The binder covers a surface of gamma-aminobutyric acid receptor-associated protein-like 2 where the exposed edge of a beta strand runs between helices. Hydrophobic side chains flank the strand, and lysines and arginines lie around them. The binder is a nanobody whose CDR3 pairs with this strand, while CDR1 and CDR2 rest against a neighboring helix. All structures and effects described here are computed predictions, and no binding was measured.

Target sequence: KTWLFRQAFEHRCVESAKIRAKYPDRVPVIVEKVSGSQIVDIDKRKYLVPSDITVAQFMWIIRKRIQLPSEKAIFLFVDKTVPQSSLTMGQLYEKEKDEDGFLYVAYSGENTFGF

Starting nanobody: QVQLVESGGGLVQPGGSLRLSCAASGFAASGIPVNIMGWFRQAPGQGLEAVAAIDVFSGKTYYADSVKGRFTISRDNSKNTLYLQMNSLRAEDTAVYYCAALAESDGSYVAISYYWGQGTLVTVSS

Computed backbone of the complex, before any changes:
Amino acid sequence: KTWLFRQAFEHRCVESAKIRAKYPDRVPVIVEKVSGSQIVDIDKRKYLVPSDITVAQFMWIIRKRIQLPSEKAIFLFVDKTVPQSSLTMGQLYEKEKDEDGFLYVAYSGENTFGF
Amino acid sequence: QVQLVESGGGLVQPGGSLRLSCAASGFAASGIPVNIMGWFRQAPGQGLEAVAAIDVFSGKTYYADSVKGRFTISRDNSKNTLYLQMNSLRAEDTAVYYCAALAESDGSYVAISYYWGQGTLVTVSS
């Protein structure tokens, strides 16, 4: 990897570590739309999420941010896999956080992200 | 200034009922929209346990297994008031019950934070 890419990674590591130290009961989450999905883009990508809320509860927060009507489907993915909705966000974070210390969550209107 | 105020706690015999209320104020005026409201409890010598929650947007409800079928969470949108109807109470339901709101504030990060009431004591004893 180029040293410029390495420096960006190191910046993210420092940032996530500072967040975790300042807010030990929350986890830093990056939310992105799955490439090619027809669902509305989210207005904010960076979230500080309490460790004890469930994936299901977080999904409803995302629905509200994108103003998705209650009858429309949304699917959340981590590393192309649908996480169990009953997991807490803290459990998901510890299991699936990236090397840079952020948890990356993708959303889609279609249940076809991962093959 | 945001505030959550609980009421309705007290002493009740096993098998009895109580209804807890939580009045929420100041959230809309402070630009801190509430996503989820709920009840937590803490029994003597125990940690904090989630009891029930309701999603303000969808109305979807969630319950701890220990209270399913006995407790009902509800919300009056017009009065910003959260309720917990507790039926068939048992000694193990004895705890301080806290109202909580999960709300967002925007900045560099969307900070999702709990806001807490002071708690109301429920004692279930014969």

Residues are numbered sequentially along each chain, not by an antibody scheme. Each mutant is built on the running best, initially the starting nanobody, and compared with it. A change is carried forward only where stated.

## Ser113 to Tyr

Ser113 in CDR3, which hydrogen-bonds to the target's Arg26, becomes tyrosine. The mutant comes out behind in the prediction. It has no reliable pose to inspect, but the ring is probably too large to place its hydroxyl where serine's sits.

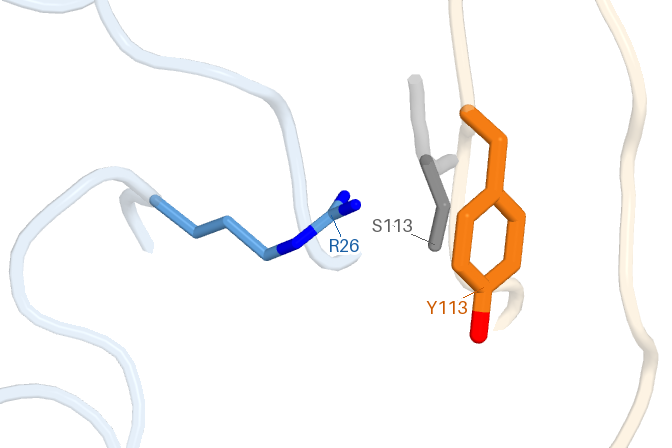
Ser113 to Tyr beside Arg26, with the old side chain in gray, the new one in orange and the target in blue. In every panel, a dashed line is a polar contact in that particular model; the discussion ignores those that don't recur across predictions.

## Ile112 to Thr

Threonine replaces Ile112 in CDR3, which pairs its backbone with target Leu48 and rests against Pro50, Phe58 and Ile61. The modelled interface deteriorates sharply, and the binder's placement becomes uncertain. Threonine keeps the branched shape, so the likely cost is a hydroxyl in hydrophobic surroundings.

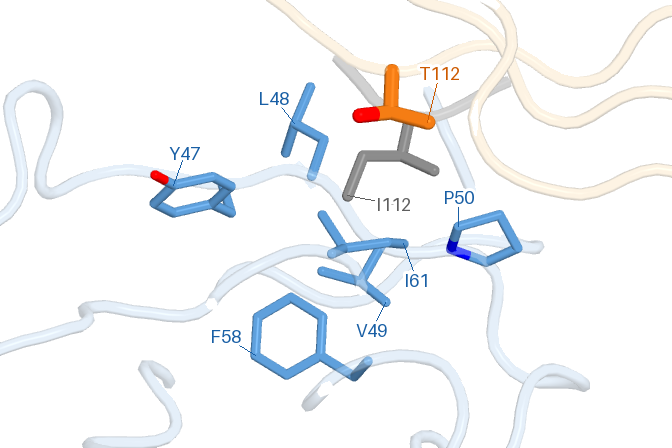
Ile112 to Thr, overlaid on the earlier pose, among target Leu48, Pro50, Phe58 and Ile61.

## Leu102 to Lys

Leu102 in CDR3 touches target Ile53 and is changed to lysine. The calculation strongly disfavors this and settles on no dependable pose. Presumably the nonpolar contact leaves a charged amine without a partner.

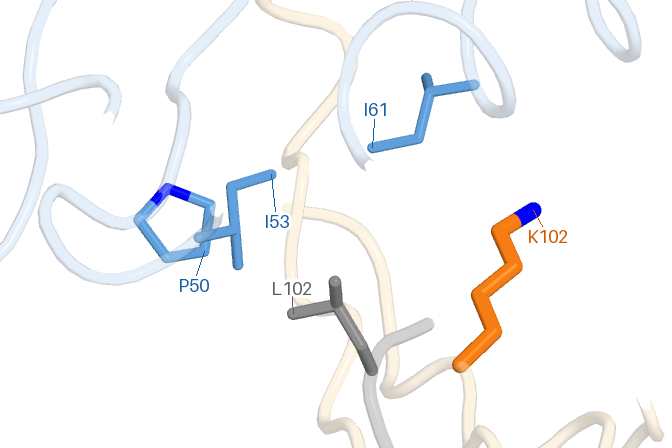
Leu102 to Lys near target Pro50, Ile53 and Ile61.

## Glu104 to Tyr

Tyrosine takes the place of Glu104, a CDR3 residue salt-bridged to target Arg65. This is expected to hurt badly. The new contacts cannot be read with confidence, though losing an acid beside a basic helix is a plausible cause.

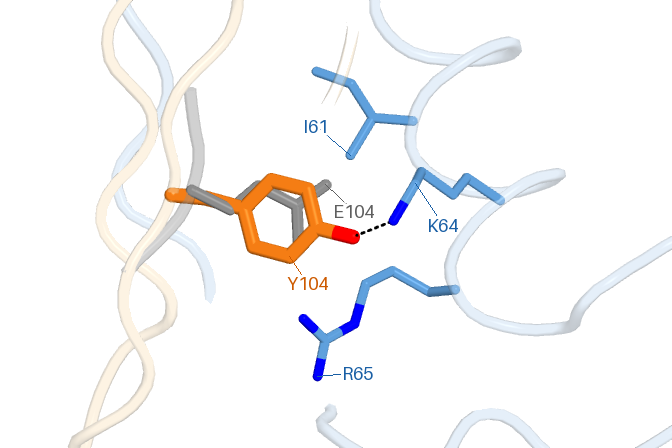
Glu104 to Tyr with target Ile61, Lys64 and Arg65.

## Asn35 to Leu

In CDR1, Asn35 lies against target Ile61 and hydrogen-bonds to Lys64. Changing it to leucine is predicted to be deleterious. No trustworthy pose emerges, but leucine cannot accept a hydrogen bond from the lysine through its side chain, which may explain the loss.

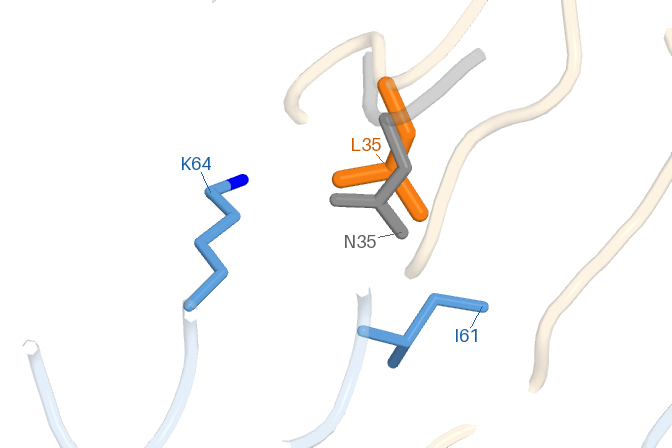
Asn35 to Leu beside target Ile61 and Lys64.

## Asn35 to Asp

The same asparagine, in contact with target Ile61 and Lys64, now becomes aspartate. The modelled interface improves greatly, and this mutant becomes the running best. Asp35 still touches Ile61 and forms a salt bridge with Lys64, suggesting a benefit from adding charge while preserving size and reach. Nearby, binder Ile36 gains contact with target Trp60 as binder Ser58 loses it, and binder Phe57 reaches target Arg63 and Gln67.

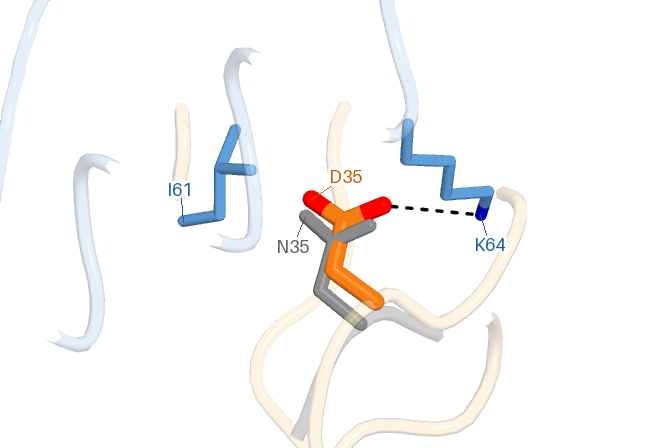
Asn35 to Asp beside target Ile61 and Lys64.

## Val110 to Ala

Alanine replaces Val110 in CDR3, which touches target Lys44 and Tyr47 and makes backbone hydrogen bonds with Lys46 and Leu48. The mutant falls far behind in the prediction. The backbone bonds and the Tyr47 contact survive, but packing against Lys44 is lost, although the backbone of binder Gly107 now bonds to that lysine. Strand pairing seems to need the support of valine's methyl groups.

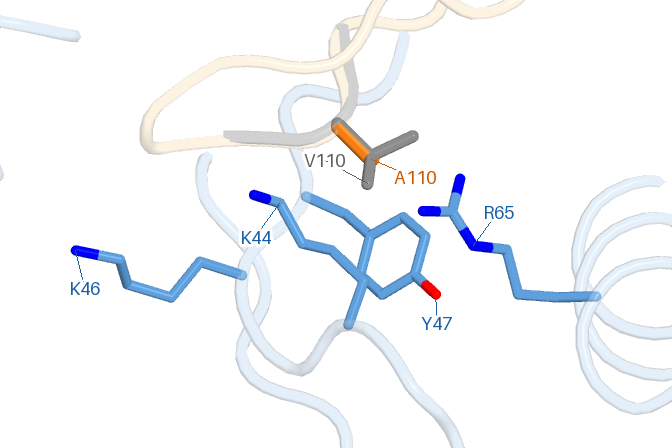
Val110 to Ala with target Lys44, Lys46, Tyr47 and Arg65.

## Val110 to Tyr

Val110, paired with the target strand beside Lys44 and Tyr47, next becomes tyrosine. The change is heavily disfavored by the calculation, which leaves the pose unresolved. A ring may not fit here without prying the paired backbones apart.

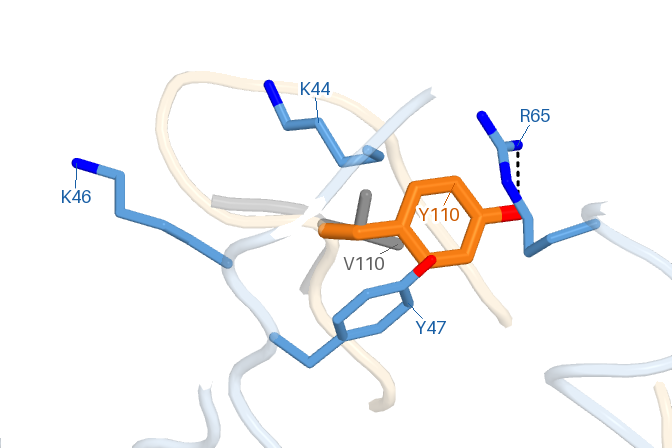
Val110 to Tyr with target Lys44, Lys46, Tyr47 and Arg65.

## Asp35 to Glu

Glutamate replaces Asp35, the CDR1 residue that touches target Ile61 and bridges to Lys64. The predicted effect is severely deleterious, with no reliable placement of the binder. Since the charge is unchanged, the extra methylene probably puts the carboxylate out of position or crowds the site.

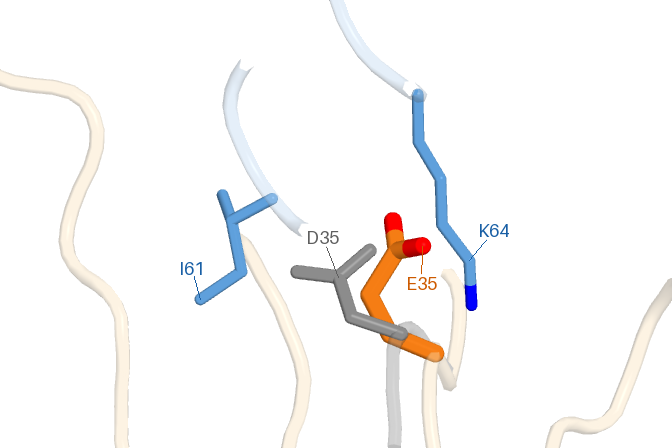
Asp35 to Glu beside target Ile61 and Lys64.

## Ser108 to Arg

In the running best, Ser108 of CDR3 hydrogen-bonds to target Lys46. With arginine there, the modelled interface deteriorates greatly. Arg108 forms a salt bridge with target Glu15 but brings its positive charge close to Lys46, and the CDR1 and CDR2 contacts around target Trp60 shift. Repulsion and the lost hydrogen bond likely outweigh the new bridge.

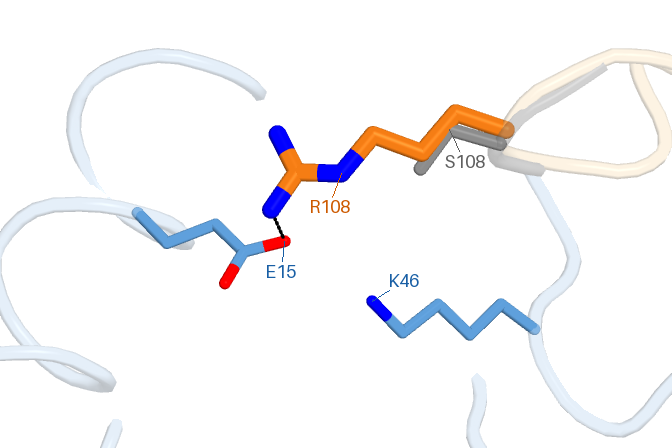
Ser108 to Arg with target Glu15 and Lys46.

## Ser58 to Arg

Ser58 in CDR2, which now has no consistent contact with the target, becomes arginine. The calculation favors this mutant, making it the running best. Arg58 lies against target Arg63 and Ser70, while the backbone of binder Val34 loses a hydrogen bond to target Lys64. The added packing may help, but it brings two positive charges together, so the contacts do not fully explain the gain.

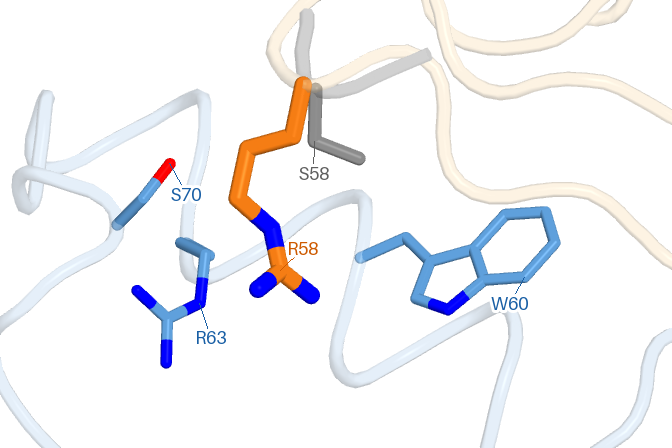
Ser58 to Arg near target Trp60, Arg63 and Ser70.

## Ala111 to Tyr

Tyrosine replaces Ala111, a CDR3 residue that only grazes target Arg26 and Leu48. The change is predicted to be neutral. The ring meets target Tyr23 and Leu48, and contacts appear elsewhere, but binder Ser108 loses its bond to target Lys46. These effects may cancel.

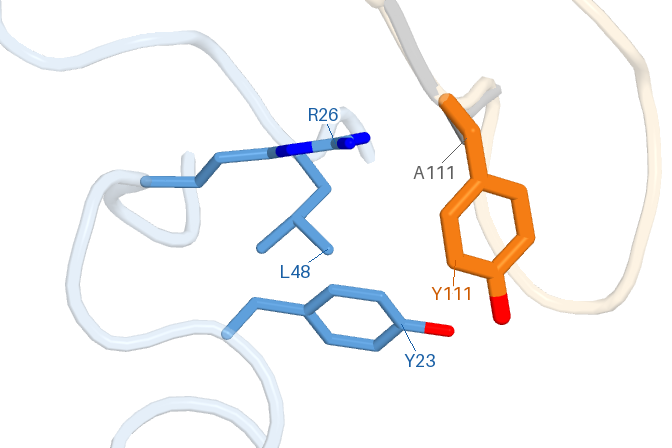
Ala111 to Tyr with target Tyr23, Arg26 and Leu48.

## Tyr62 to Trp

Tyr62 in CDR2, at the fringe of target Trp60, becomes tryptophan. The two designs come out level in the prediction. Binder Ala111 settles against target Leu48, but the larger ring still hardly reaches Trp60, suggesting a peripheral position.

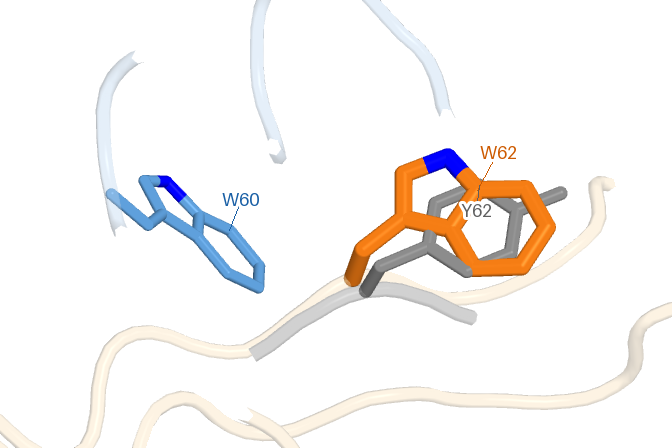
Tyr62 to Trp near target Trp60.

## Ser113 to Thr

Ser113, the CDR3 hydrogen-bond partner of target Arg26, is changed to threonine. This is expected neither to help nor to hurt. Thr113 keeps the bond and adds some packing against Arg26, so a small hydroxyl-bearing side chain appears sufficient.

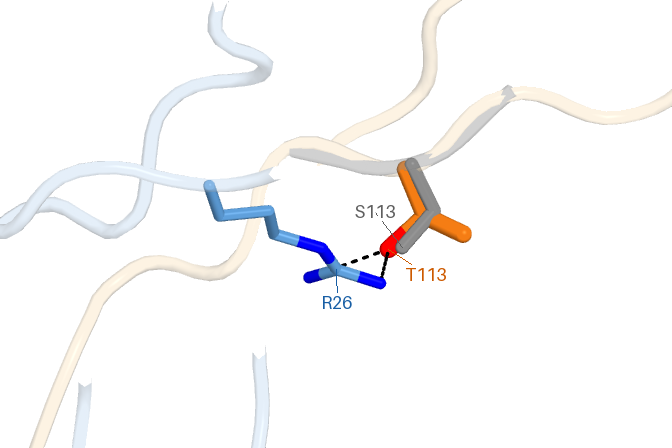
Ser113 to Thr beside target Arg26.

## Lys60 to Glu

The binder's Lys60, in CDR2, leans on the target's Trp60 and is changed to glutamate. The mutant comes out ahead in the prediction and becomes the running best. Glu60 keeps that contact, and binder Val56 now touches target Lys64. No new salt bridge appears, so the benefit may be a broader electrostatic match with the target helix bearing Arg63, Lys64 and Arg65.

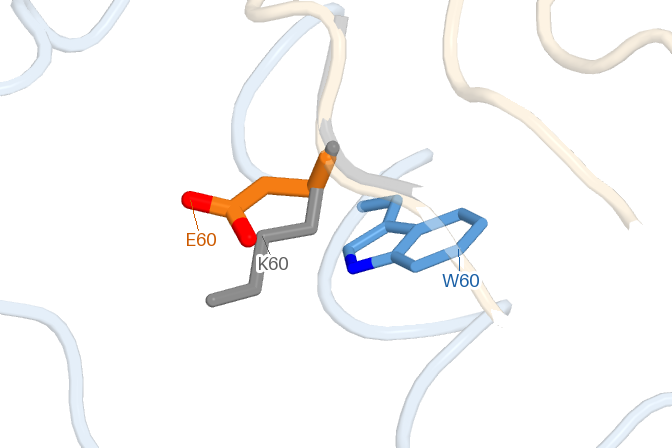
Binder Lys60 to Glu beside target Trp60.

## Ile112 to Val

Valine replaces Ile112 in CDR3, which pairs with target Leu48 and here touches Pro50 and Ile61. The calculation shows no clear preference. Val112 retains those contacts, touches target Val49 and bonds through its backbone to Arg26. Valine is about the size of threonine, which supports polarity as the problem with threonine here.

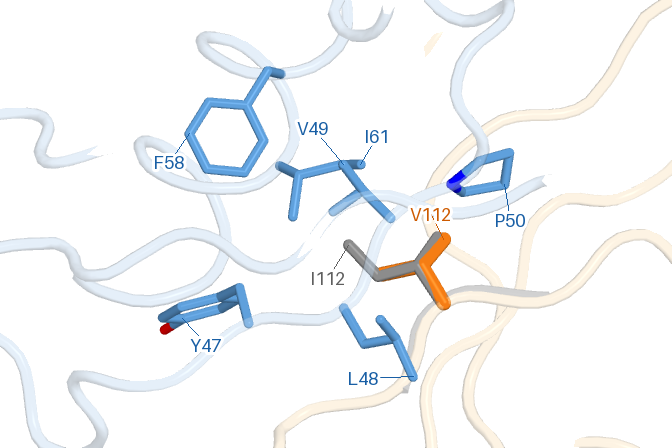
Ile112 to Val among target Leu48, Val49, Pro50 and Ile61.

## Val34 to Ile

Val34 in CDR1 makes only glancing contact with target Lys64 and becomes isoleucine. The modelled interface is essentially unchanged. Ile34 is just as marginal, so its extra carbon probably finds nothing to pack against.

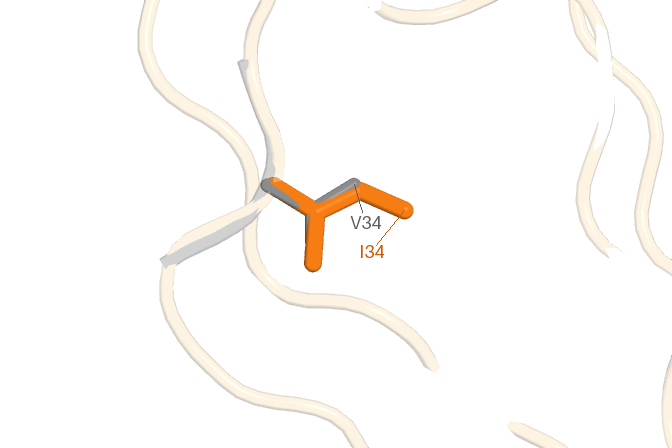
Val34 to Ile, with no target residue near enough to be drawn.

## Asp35 to Leu

Leucine replaces Asp35 in CDR1, the neighbor of target Ile61 and salt-bridge partner of Lys64. The change is expected to hurt greatly. Leu35 touches both residues but cannot pair with the charge, and binder Ile36, Val56 and Phe57 each lose some packing. Binder Glu104 picks up a bridge to Lys64 and binder Glu60 a hydrogen bond to target Trp60, apparently without making up the loss.

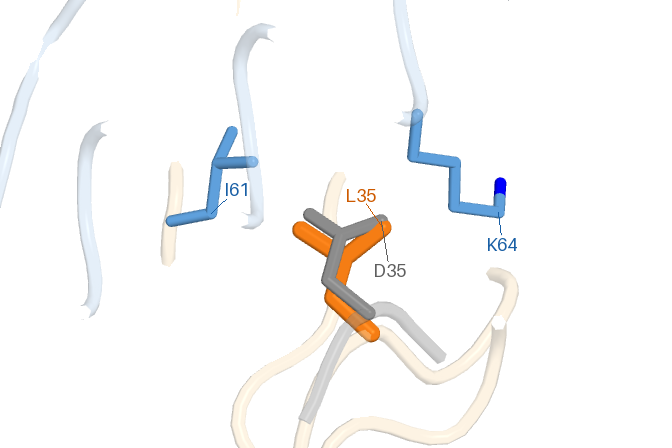
Asp35 to Leu beside target Ile61 and Lys64.

## The resulting design

The best design overall carries Asn35 to Asp, Ser58 to Arg and Lys60 to Glu. It comes out far ahead of the start in the prediction, and its interface is modelled with confidence.

Final sequence: QVQLVESGGGLVQPGGSLRLSCAASGFAASGIPVDIMGWFRQAPGQGLEAVAAIDVFRGETYYADSVKGRFTISRDNSKNTLYLQMNSLRAEDTAVYYCAALAESDGSYVAISYYWGQGTLVTVSS

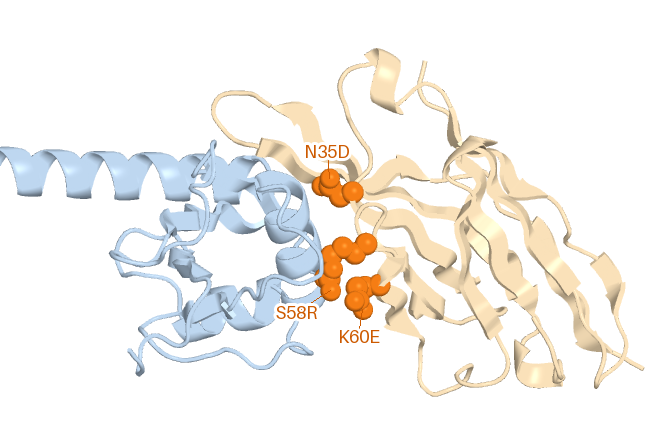
The whole final complex, with the target in pale blue, the binder in pale orange and the changed side chains as orange spheres.

## What this target wants

Along the target strand, the predictions favor a CDR3 that pairs its backbone with Lys46 and Leu48 and presents branched, nonpolar side chains: valine at binder position 110, and isoleucine or valine at 112. They prefer leucine to lysine at 102, serine to arginine at 108, and a small hydroxyl-bearing residue at 113 for target Arg26. Binder Tyr109 sits among target Glu15, Ile19, Leu48 and Phe102, and binder Tyr114 covers target Pro50, Asp52 and Ile53. Neither tyrosine is varied, so their importance is inferred from contacts alone.

Along the basic helix, the predictions favor acids on the binder: aspartate specifically at 35 for target Lys64, glutamate at 104 for target Arg65, and glutamate over lysine at 60. Arginine at 58 is also favored, so charge alone is an incomplete guide. Binder positions 34, 62 and 111 tolerate the larger residues tried, without predicted gain.

The calculations argue against lengthening or neutralizing Asp35, replacing the acid at 104 with a ring, putting polar groups at 102 or 112, shrinking Val110, placing a bulky ring at 110 or 113, and setting a positive charge beside target Lys46.